The target is a Cro/CI family transcriptional regulator from Enterobacterales, possibly a single domain of it. Proteins of this family bind DNA through a helix-turn-helix fold.

Target sequence: MLKQDVLDYFESTNGVARAIGKSKSTVSLWGNVIPWQYALLIEKLTNGALKYDVSFYPEQSGNDFNSNK

The binder is a nanobody, and its residues are numbered sequentially along the chain.

Starting design: QVQLQESGGGLVQAGGSLRLSCAASGGTFIIIRMAWFRQAPGKAREFAAGIDWIYGKTDYEDSVKGRFTISRDNAKNTMYLQMNSLKPEDTAVYYCAAQVLDLDSPADDLDFETYWGKGTQVTVSS

The predicted pose of the binder on its target:
Amino acid sequence: MLKQDVLDYFESTNGVARAIGKSKSTVSLWGNVIPWQYALLIEKLTNGALKYDVSFYPEQSGNDFNSNK
Amino acid sequence: QVQLQESGGGLVQAGGSLRLSCAASGGTFIIIRMAWFRQAPGKAREFAAGIDWIYGKTDYEDSVKGRFTISRDNAKNTMYLQMNSLKPEDTAVYYCAAQVLDLDSPADDLDFETYWGKGTQVTVSS
């Protein structure tokens, strides 16, 4: 999910921050591809208007149950 | 708070079949992956089968491959384990595990949390 597509949908950094319940600085610190957790949240919030694109987030993100996270 | 409820455990003859279910409920959440672990008496809890909720990929411990089938119903937030050709060595407590984004969490960071069910006993008699 591209940050620019999120900004276009919510119209501003402040609009995104309000929608996800986080600070503007949290949104401003995102790179060109937003973190996968926020991509999943935003897909849910937008009812699929913005989609979690698996090509940005390879399954190798490594979240098996044996990880320390 | 997210809760996991297992069902479908019991006593079965060797060569028989059981179907386990695990339903996730409680609040607003996004499932990332779910898995079945099992713990035989006097042994460590071990991975048996897992499903990635986002990518749909399945994974199996070698001793259950070809006999166990993991599946999901996204609409019901429910994972299933179809266990066929059961052996006495499959006797264990089977635990549901889930990694979820808990959207009701007061935490500052959006990160996943791991939840465990209470377990369901599977006993395979010879």
């Amino acid at each position: 999910m591209l940050k620019q597509d999120v900004l276009d949908y919510f119209e501003s950094t402040n609009g995104v921050a309000r929608a996800i319940g986080k600070s503007k600085s949290t949104v401003s610190l995102w790179g060109n591809v937003i973190p996968w957790q926020y991509a999943l949240l935003i897909e849910k919030l937008t009812n699929g208007a913005l989609k979690y694109d698996v090509s940005f987030y390879p399954e190798q993100s490594g979240n098996d149950f044996n990880s320390n996270k | 708070q997210v809760q996991l409820q297992e069902s479908g455990g019991g006593l079965v003859q060797a060569g028989g079949s059981l179907r386990l279910s695990c339903a996730a409920s409680g609040g607003t959440f996004i499932i990332i992956r779910m898995a079945w672990f099992r713990q035989a008496p006097g042994k460590a809890r071990e991975f048996a089968a897992g499903i990635d909720w986002i990518y749909g990929k399945t994974d199996y411990e070698d001793s259950v491959k070809g006999r166990f089938t993991i599946s999901r119903d996204n609409a019901k937030n429910t994972m299933y384990l179809q266990m066929n050709s059961l052996k006495p060595e499959d006797t264990a407590v089977y635990y549901c595990a889930a990694q979820v984004l808990d959207l009701d969490s007061p935490a500052d960071d959006l990160d996943f949390e791991t939840y465990w069910g209470k377990g369901t006993q599977v006993t395979v008699s010879s």

All three binding loops of the nanobody met a surface built from target helices and the loops between them. In CDR1, Ile30 and Ile32 lay against Leu40, Lys44 and Trp36, while Arg33 reached Asn63 and Phe65. In CDR2, Ile54 and Tyr55 covered the stretch from Tyr52 to Glu59, and Asp52 sat near Glu59, which is also acidic. In CDR3, Leu101, Leu103 and Leu110 met Gln37, Tyr38, Leu40 and Leu41, and Asp111 paired with Lys69. Target Phe65 was bordered by Ala35, Phe37, Ala97, Gln99 and Thr114 of the binder. The structures and the binding outcomes below all came from computation; none was measured.

## Mutant 1: Ile30Glu/Ala98Met

Ile30 of CDR1 rested on target Leu40 and Lys44, and Ala98 of CDR3 only grazed Phe65. Changing both was predicted to diminish binding greatly, so the starting design remained the best design so far. The model gave no reliable placement for either new side chain. A charged glutamate probably suits the greasy side of Leu40 poorly, though the pair was not separated.

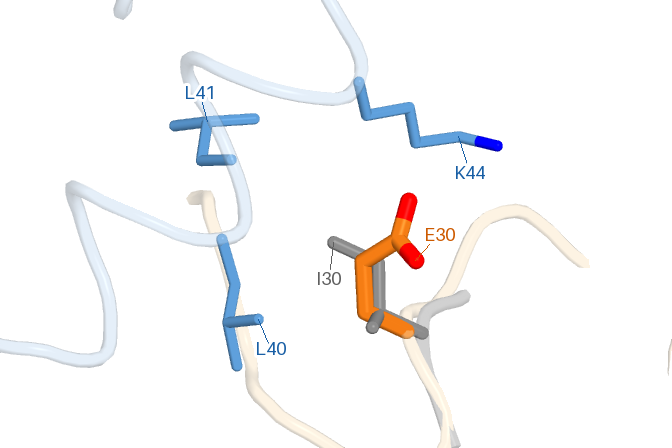
Ile30Glu laid onto the earlier design's pose: old side chain gray, new one orange, target Leu40, Leu41 and Lys44 blue. Dashes in these pictures mark polar contacts in a single prediction; the text goes by what most predictions agree on, which may be fewer bonds.

## Mutant 2: Gln99Leu

The side chain of Gln99, in CDR3, hydrogen-bonded to the backbone of target Asp64 and lay against Phe65. Its replacement by leucine was predicted to destabilize the complex severely, and the change was dropped. Leu99 could not be placed with confidence. Leucine cannot form hydrogen bonds through its side chain, which may be part of the cost.

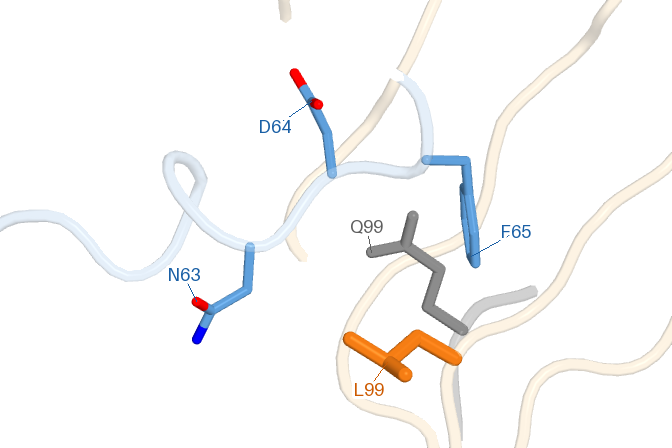
Gln99Leu beside target Asn63, Asp64 and Phe65.

## Mutant 3: Lys57Glu/Asp111Tyr

Lys57 of CDR2 had a slight contact with target Glu59, and Asp111 of CDR3 formed a salt bridge with Lys69. Together, the changes were predicted to leave binding about the same, and they were not kept. Glu57 made a backbone hydrogen bond to Asn63, while Tyr111 found no lasting partner. Elsewhere, Asp52 hydrogen-bonded to the backbone of Gly62 and Tyr55 touched Tyr52; these gains may have offset the lost salt bridge.

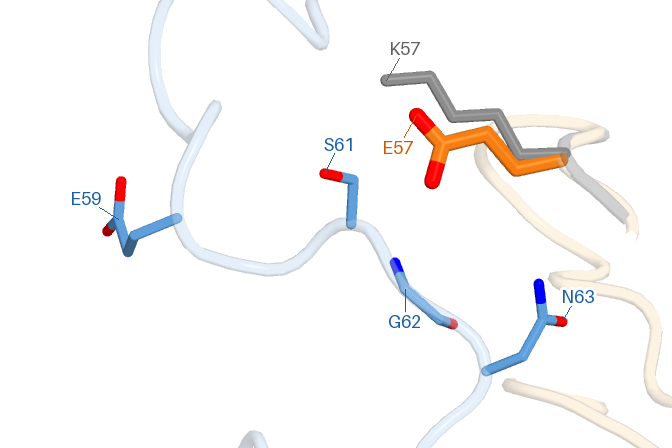
Lys57Glu beside target Glu59, Ser61, Gly62 and Asn63.

## Mutant 4: Ile54Phe

Ile54, in CDR2, sat against target Leu40 and Tyr52. The phenylalanine change was predicted to diminish binding drastically, leaving the best design so far untouched. No trustworthy position emerged for Phe54. Both residues are hydrophobic, so the bulk of the aromatic ring is the likelier problem.

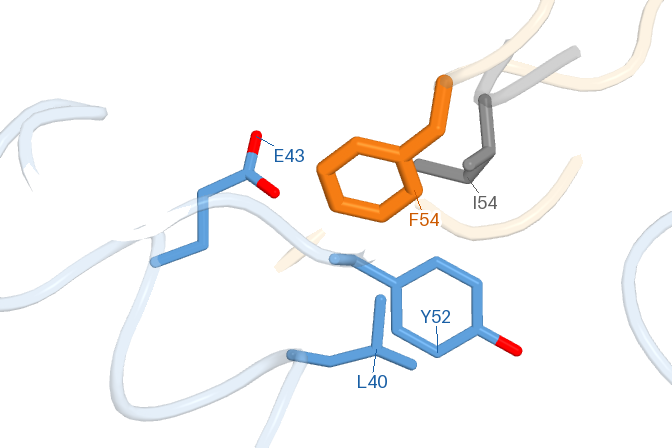
Ile54Phe beside target Leu40, Glu43 and Tyr52.

## Mutant 5: Asp109Gly

Asp109 of CDR3 lay at the edge of the interface, in light contact with target Lys22. Glycine here was predicted to destabilize the complex, clearly but not drastically, and was rejected. The new loop position was too uncertain to interpret. Losing a negative charge near a lysine is a plausible reason.

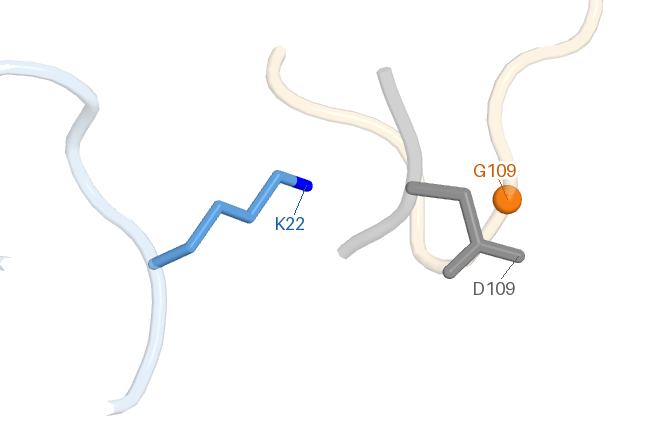
Asp109Gly beside target Lys22.

## Mutant 6: Arg33Tyr/Asp108Asn

Arg33 of CDR1 hydrogen-bonded through its side chain to the backbone of target Asn63 and also touched Phe65. Asp108 of CDR3 brushed Lys22. The double change was predicted to diminish binding greatly, and neither part was retained. Neither new residue had a dependable pose. Tyrosine lacks arginine's charge and asparagine lacks aspartate's, but the result cannot be assigned to either.

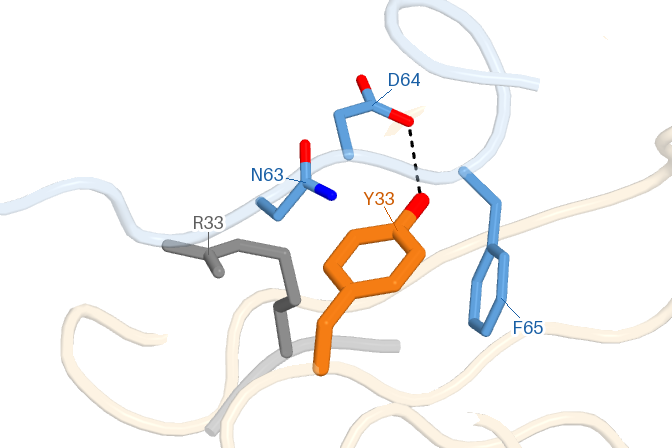
Arg33Tyr beside target Asn63, Asp64 and Phe65.

## Mutant 7: Leu110Tyr

Leu110, in CDR3, nestled against target Gln37, Tyr38 and Leu41. With tyrosine in its place, the complex was predicted to be destabilized, a plain loss, and the leucine stayed. Tyr110 had no pose firm enough to describe. Its larger, more polar side chain may fit poorly where leucine had been.

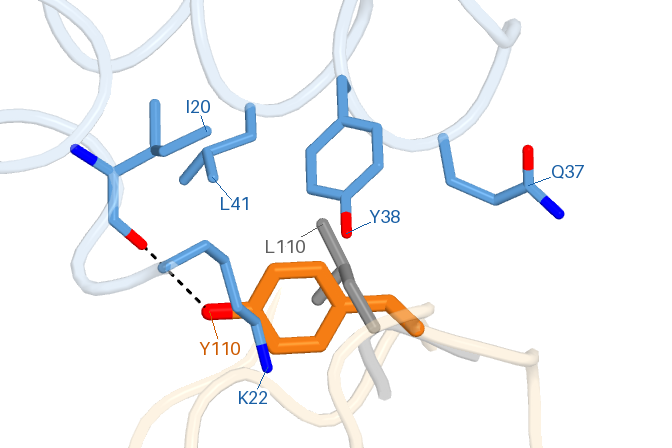
Leu110Tyr beside target Ile20, Lys22, Gln37, Tyr38 and Leu41.

## Mutant 8: Asp109Ser/Leu110Ile

This mutant revisited two neighbors: Asp109, close to target Lys22, and Leu110, against Gln37, Tyr38 and Leu41. It was predicted to diminish binding, and the best design so far did not change. Ser109 grazed Lys22 and Tyr38, and Ile110 kept Gln37 and Tyr38 but lost Leu41. Isoleucine is as greasy as leucine but differently shaped, which may matter here, as may the charge lost at 109.

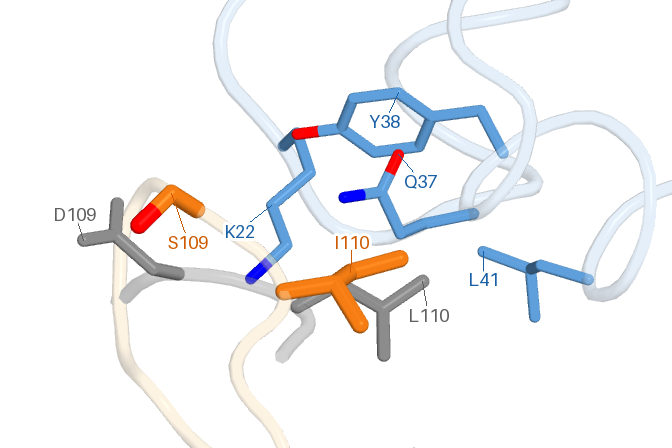
Leu110Ile and Asp109Ser beside target Lys22, Gln37, Tyr38 and Leu41.

## Mutant 9: Ala98Ser

Ala98 of CDR3 made only marginal contact with target Phe65. Serine was predicted to have essentially no effect on binding, and the alanine was kept. Ser98 touched Phe65 just as lightly. The two side chains are both small, so a near-neutral result is unsurprising.

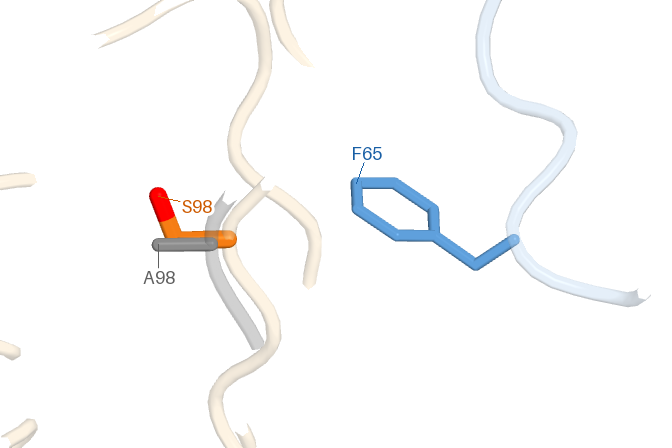
Ala98Ser beside target Phe65.

## Mutant 10: Ile32Phe/Lys57His

Ile32 of CDR1 lay on target Trp36, and Lys57 of CDR2 sat loosely by Glu59. The two changes were predicted to destabilize the complex severely and were discarded. Neither Phe32 nor His57 was placed convincingly. The extra bulk of phenylalanine beside Trp36 is one possible cause, but the pair was tested only together.

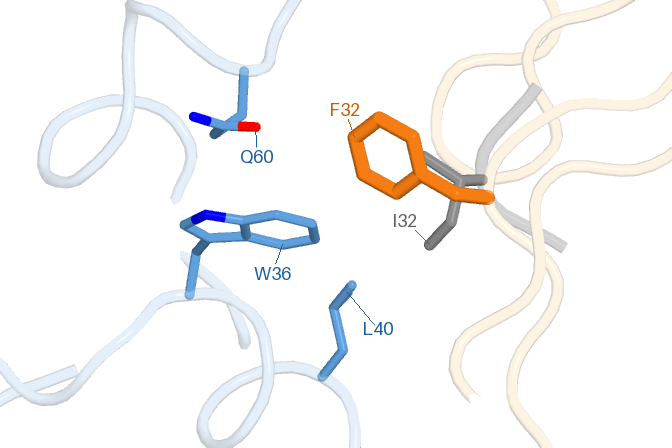
Ile32Phe beside target Trp36, Leu40 and Gln60.

## Mutant 11: Lys57Arg/Phe112Gln

Lys57 still had its slight contact with target Glu59, and Phe112 of CDR3 lay against Trp36 and Lys69. This pair was predicted to boost binding, and both changes were carried forward. Arg57 formed a salt bridge with Glu59, while Gln112 retained only a faint touch on Trp36. Arg33 gained Asp64, and Thr114 lost Phe65. The new salt bridge is an attractive explanation, but the two changes were never separated.

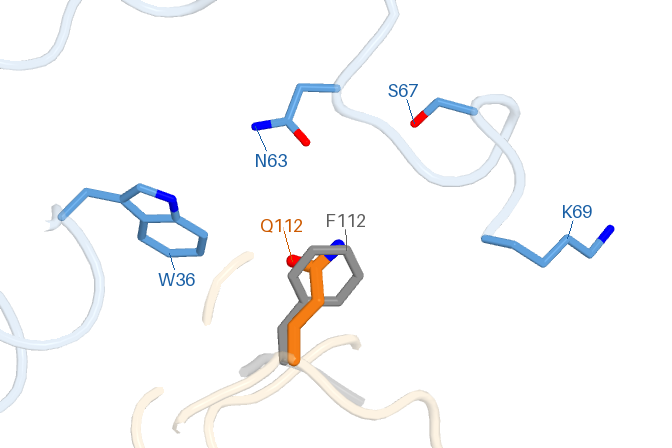
Phe112Gln beside target Trp36, Asn63, Ser67 and Lys69.

## Mutant 12: Arg33Pro/Tyr55Arg

Arg33 now touched target Asn63, Asp64 and Phe65 and hydrogen-bonded to the backbone of Asn63. Tyr55 of CDR2 hydrogen-bonded to Tyr52 and to the backbone of Tyr57, and touched Val54, Pro58 and Glu59. Changing both was predicted to diminish binding greatly, so neither was adopted. Pro33 kept Asn63 and Phe65; Arg55 kept Val54 and the bond to Tyr57. Ile32, Phe47 and Gln112 gained contacts, but Leu101 lost Leu40. Proline has no side-chain hydrogen bond to offer, a likely part of the loss.

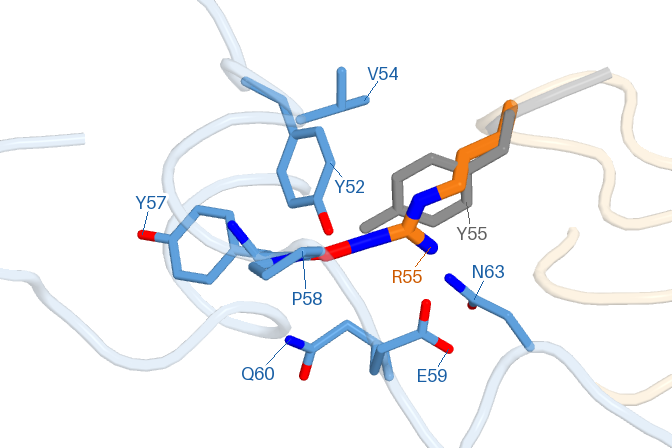
Tyr55Arg beside target Tyr52, Val54, Tyr57, Pro58, Glu59, Gln60 and Asn63.

## Mutant 13: Thr28Asn/Asp108Glu

Thr28 of CDR1 skimmed target Lys44, and Asp108 of CDR3 hydrogen-bonded through its backbone to Lys22. The mutant was predicted to stabilize the complex, and both changes joined the best design so far. Asn28 had no lasting contact. The side chain of Glu108 lay on Lys22 and hydrogen-bonded to Ser23, including its backbone, and to Thr26; its backbone bonded to Tyr38. The longer acidic side chain probably helped, though Asn28 was not tested alone.

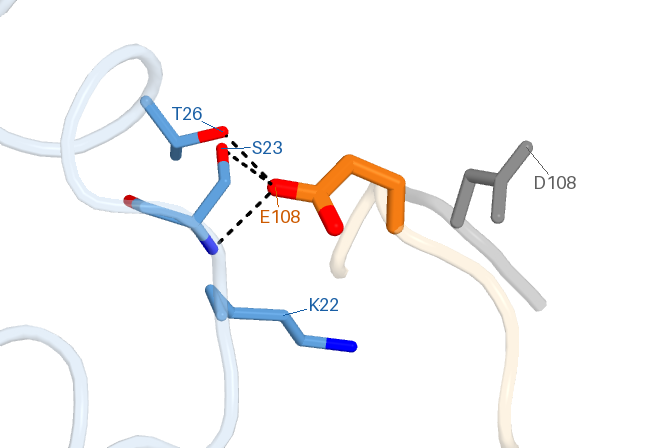
Asp108Glu beside target Lys22, Ser23 and Thr26.

## Mutant 14: Asp52Tyr/Gln99Asn

Asp52 of CDR2 still faced the like charge of target Glu59, and Gln99 now rested on Phe65. The two changes were predicted to destabilize the complex severely and were turned down. Tyr52 touched Glu59, Gln60 and Ser61, and Asn99 touched Asn63 and Phe65. Ser105, Gln112 and Thr114 gained contacts, while Arg33 lost Asp64. On balance, the contacts do not explain so large a drop.

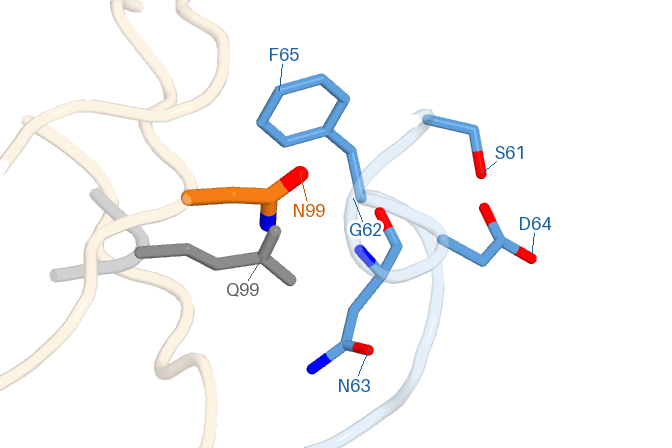
Gln99Asn beside target Ser61, Gly62, Asn63, Asp64 and Phe65.

## Mutant 15: Leu101Pro/Leu110Phe

Leu101 of CDR3 touched target Trp36, Gln37 and Leu40, and Leu110 held Gln37, Tyr38 and Leu41. Replacing both was predicted to diminish binding drastically, and both leucines were kept. No reliable pose was available for either newcomer. Altered size and shape at two hydrophobic contacts could be responsible, in unknown shares.

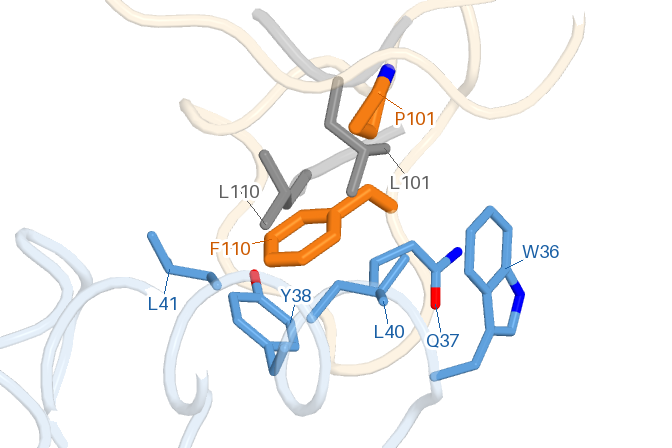
Leu110Phe and Leu101Pro laid onto the earlier design's pose, beside target Trp36, Gln37, Tyr38, Leu40 and Leu41.

## Mutant 16: Leu101His/Ala107Glu

Leu101 again started on target Trp36, Gln37 and Leu40, while Ala107, also in CDR3, hydrogen-bonded through its backbone to Lys22. The outcome was a large predicted loss of binding, and the best design so far stood. The new residues could not be located with confidence. Polar histidine is a doubtful substitute for leucine beside Trp36 and Leu40, but Ala107Glu may have contributed.

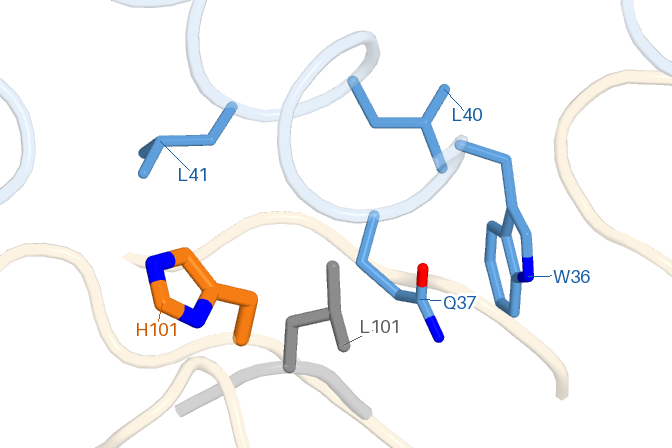
Leu101His beside target Trp36, Gln37, Leu40 and Leu41.

## Mutant 17: Gln99Leu

This change was tried again, now in the improved background, where Gln99 lay on target Phe65. It was once more predicted to diminish binding greatly, and glutamine stayed. Leu99 still touched Phe65, Gln112 gained Trp36, and Arg33 lost Asp64. Leucine's lack of polarity may matter, but these contacts do not account for the size of the effect.

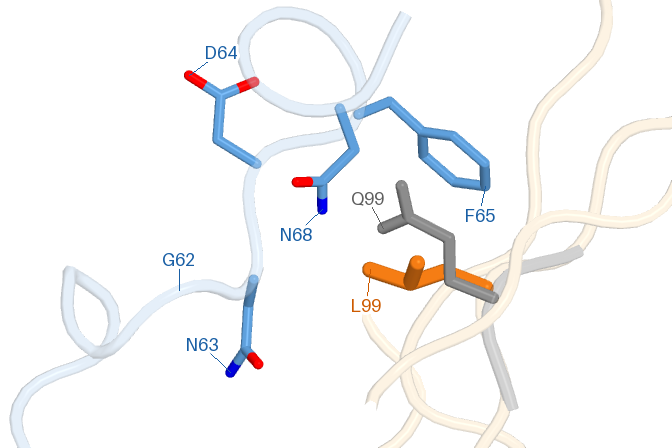
Gln99Leu beside target Gly62, Asn63, Asp64, Phe65 and Asn68.

## Mutant 18: Asp52Asn

Asp52 of CDR2 remained close to target Glu59, acid near acid. Asparagine was predicted to boost binding, and the change was carried forward. The side chain of Asn52 hydrogen-bonded to the backbone of Gln60, Ser61 and Gly62, and its own backbone bonded to Asn63. Thr114 regained Phe65. Asparagine probably helps by removing the like charge while staying small and polar.

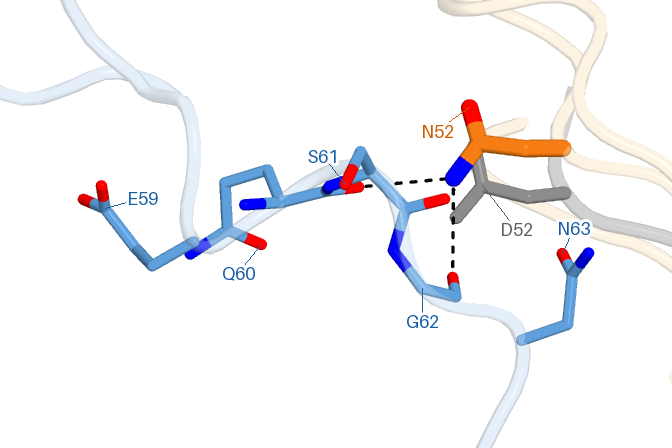
Asp52Asn beside target Glu59, Gln60, Ser61, Gly62 and Asn63.

## Mutant 19: Leu110Val

Leu110 touched target Gln37, Tyr38 and Leu41, and its backbone hydrogen-bonded to Tyr38. Valine was predicted to destabilize the complex, again a plain loss, and was not kept. Val110 held Gln37 and Tyr38 but lost Leu41 and the backbone bond. Its smaller side chain probably fills the site less well.

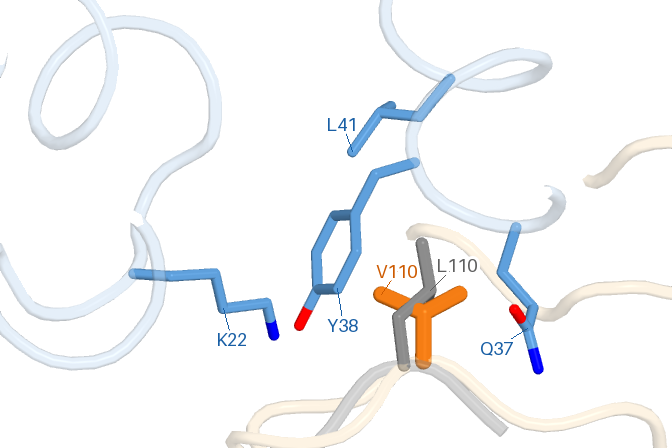
Leu110Val beside target Lys22, Gln37, Tyr38 and Leu41.

## What this target wants from a binder

The overall best was the design carrying Thr28Asn, Asp52Asn, Lys57Arg, Asp108Glu and Phe112Gln, with predicted binding far better than that of the start.

Final design: QVQLQESGGGLVQAGGSLRLSCAASGGNFIIIRMAWFRQAPGKAREFAAGINWIYGRTDYEDSVKGRFTISRDNAKNTMYLQMNSLKPEDTAVYYCAAQVLDLDSPAEDLDQETYWGKGTQVTVSS

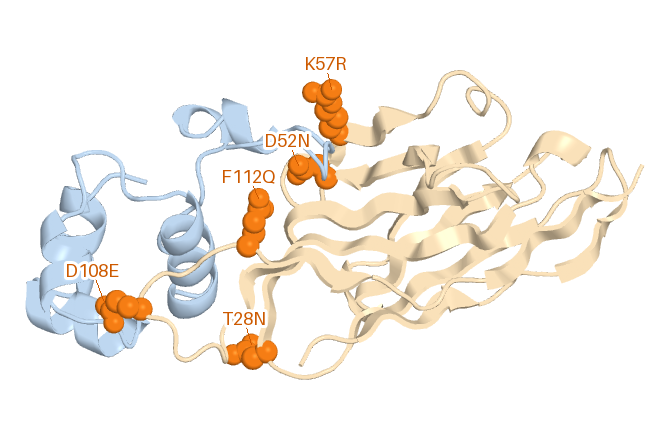
The whole final complex, target pale blue and binder pale orange, with the side chains that differ from the start as orange spheres.

The predictions favored a hydrophobic core at binder positions 30, 32, 54, 101 and 110, set against target Trp36, Leu40, Leu41 and their neighbors. Leucine was the clearest preference at 110: valine and tyrosine each did worse alone, and isoleucine and phenylalanine did worse in pairs. Isoleucine was favored over phenylalanine at 54. The cases for Ile30, Ile32 and Leu101 are less certain, because their replacements always came with a second change.

Around the target's 60 to 65 loop, the predictions favored polar side chains of the right size. Asn52 suited the exposed backbone there, and Gln99 was clearly preferred to leucine. Arg33 and Tyr55 also looked worth keeping, though they were tested only in combinations.

Near target Lys22, acidic residues fit best: Asp109 was favored over glycine, and Glu108 arrived with a gain it shared with Asn28. Arginine at 57 likewise came with a gain, shared with Gln112, and its salt bridge to Glu59 was absent from the final model, so its role remains open.

What to avoid, on these predictions, is an acid at 52 beside Glu59, leucine at 99 and any tested substitute for Leu110. Position 98 tolerated serine, so it offered little to gain or lose by that change.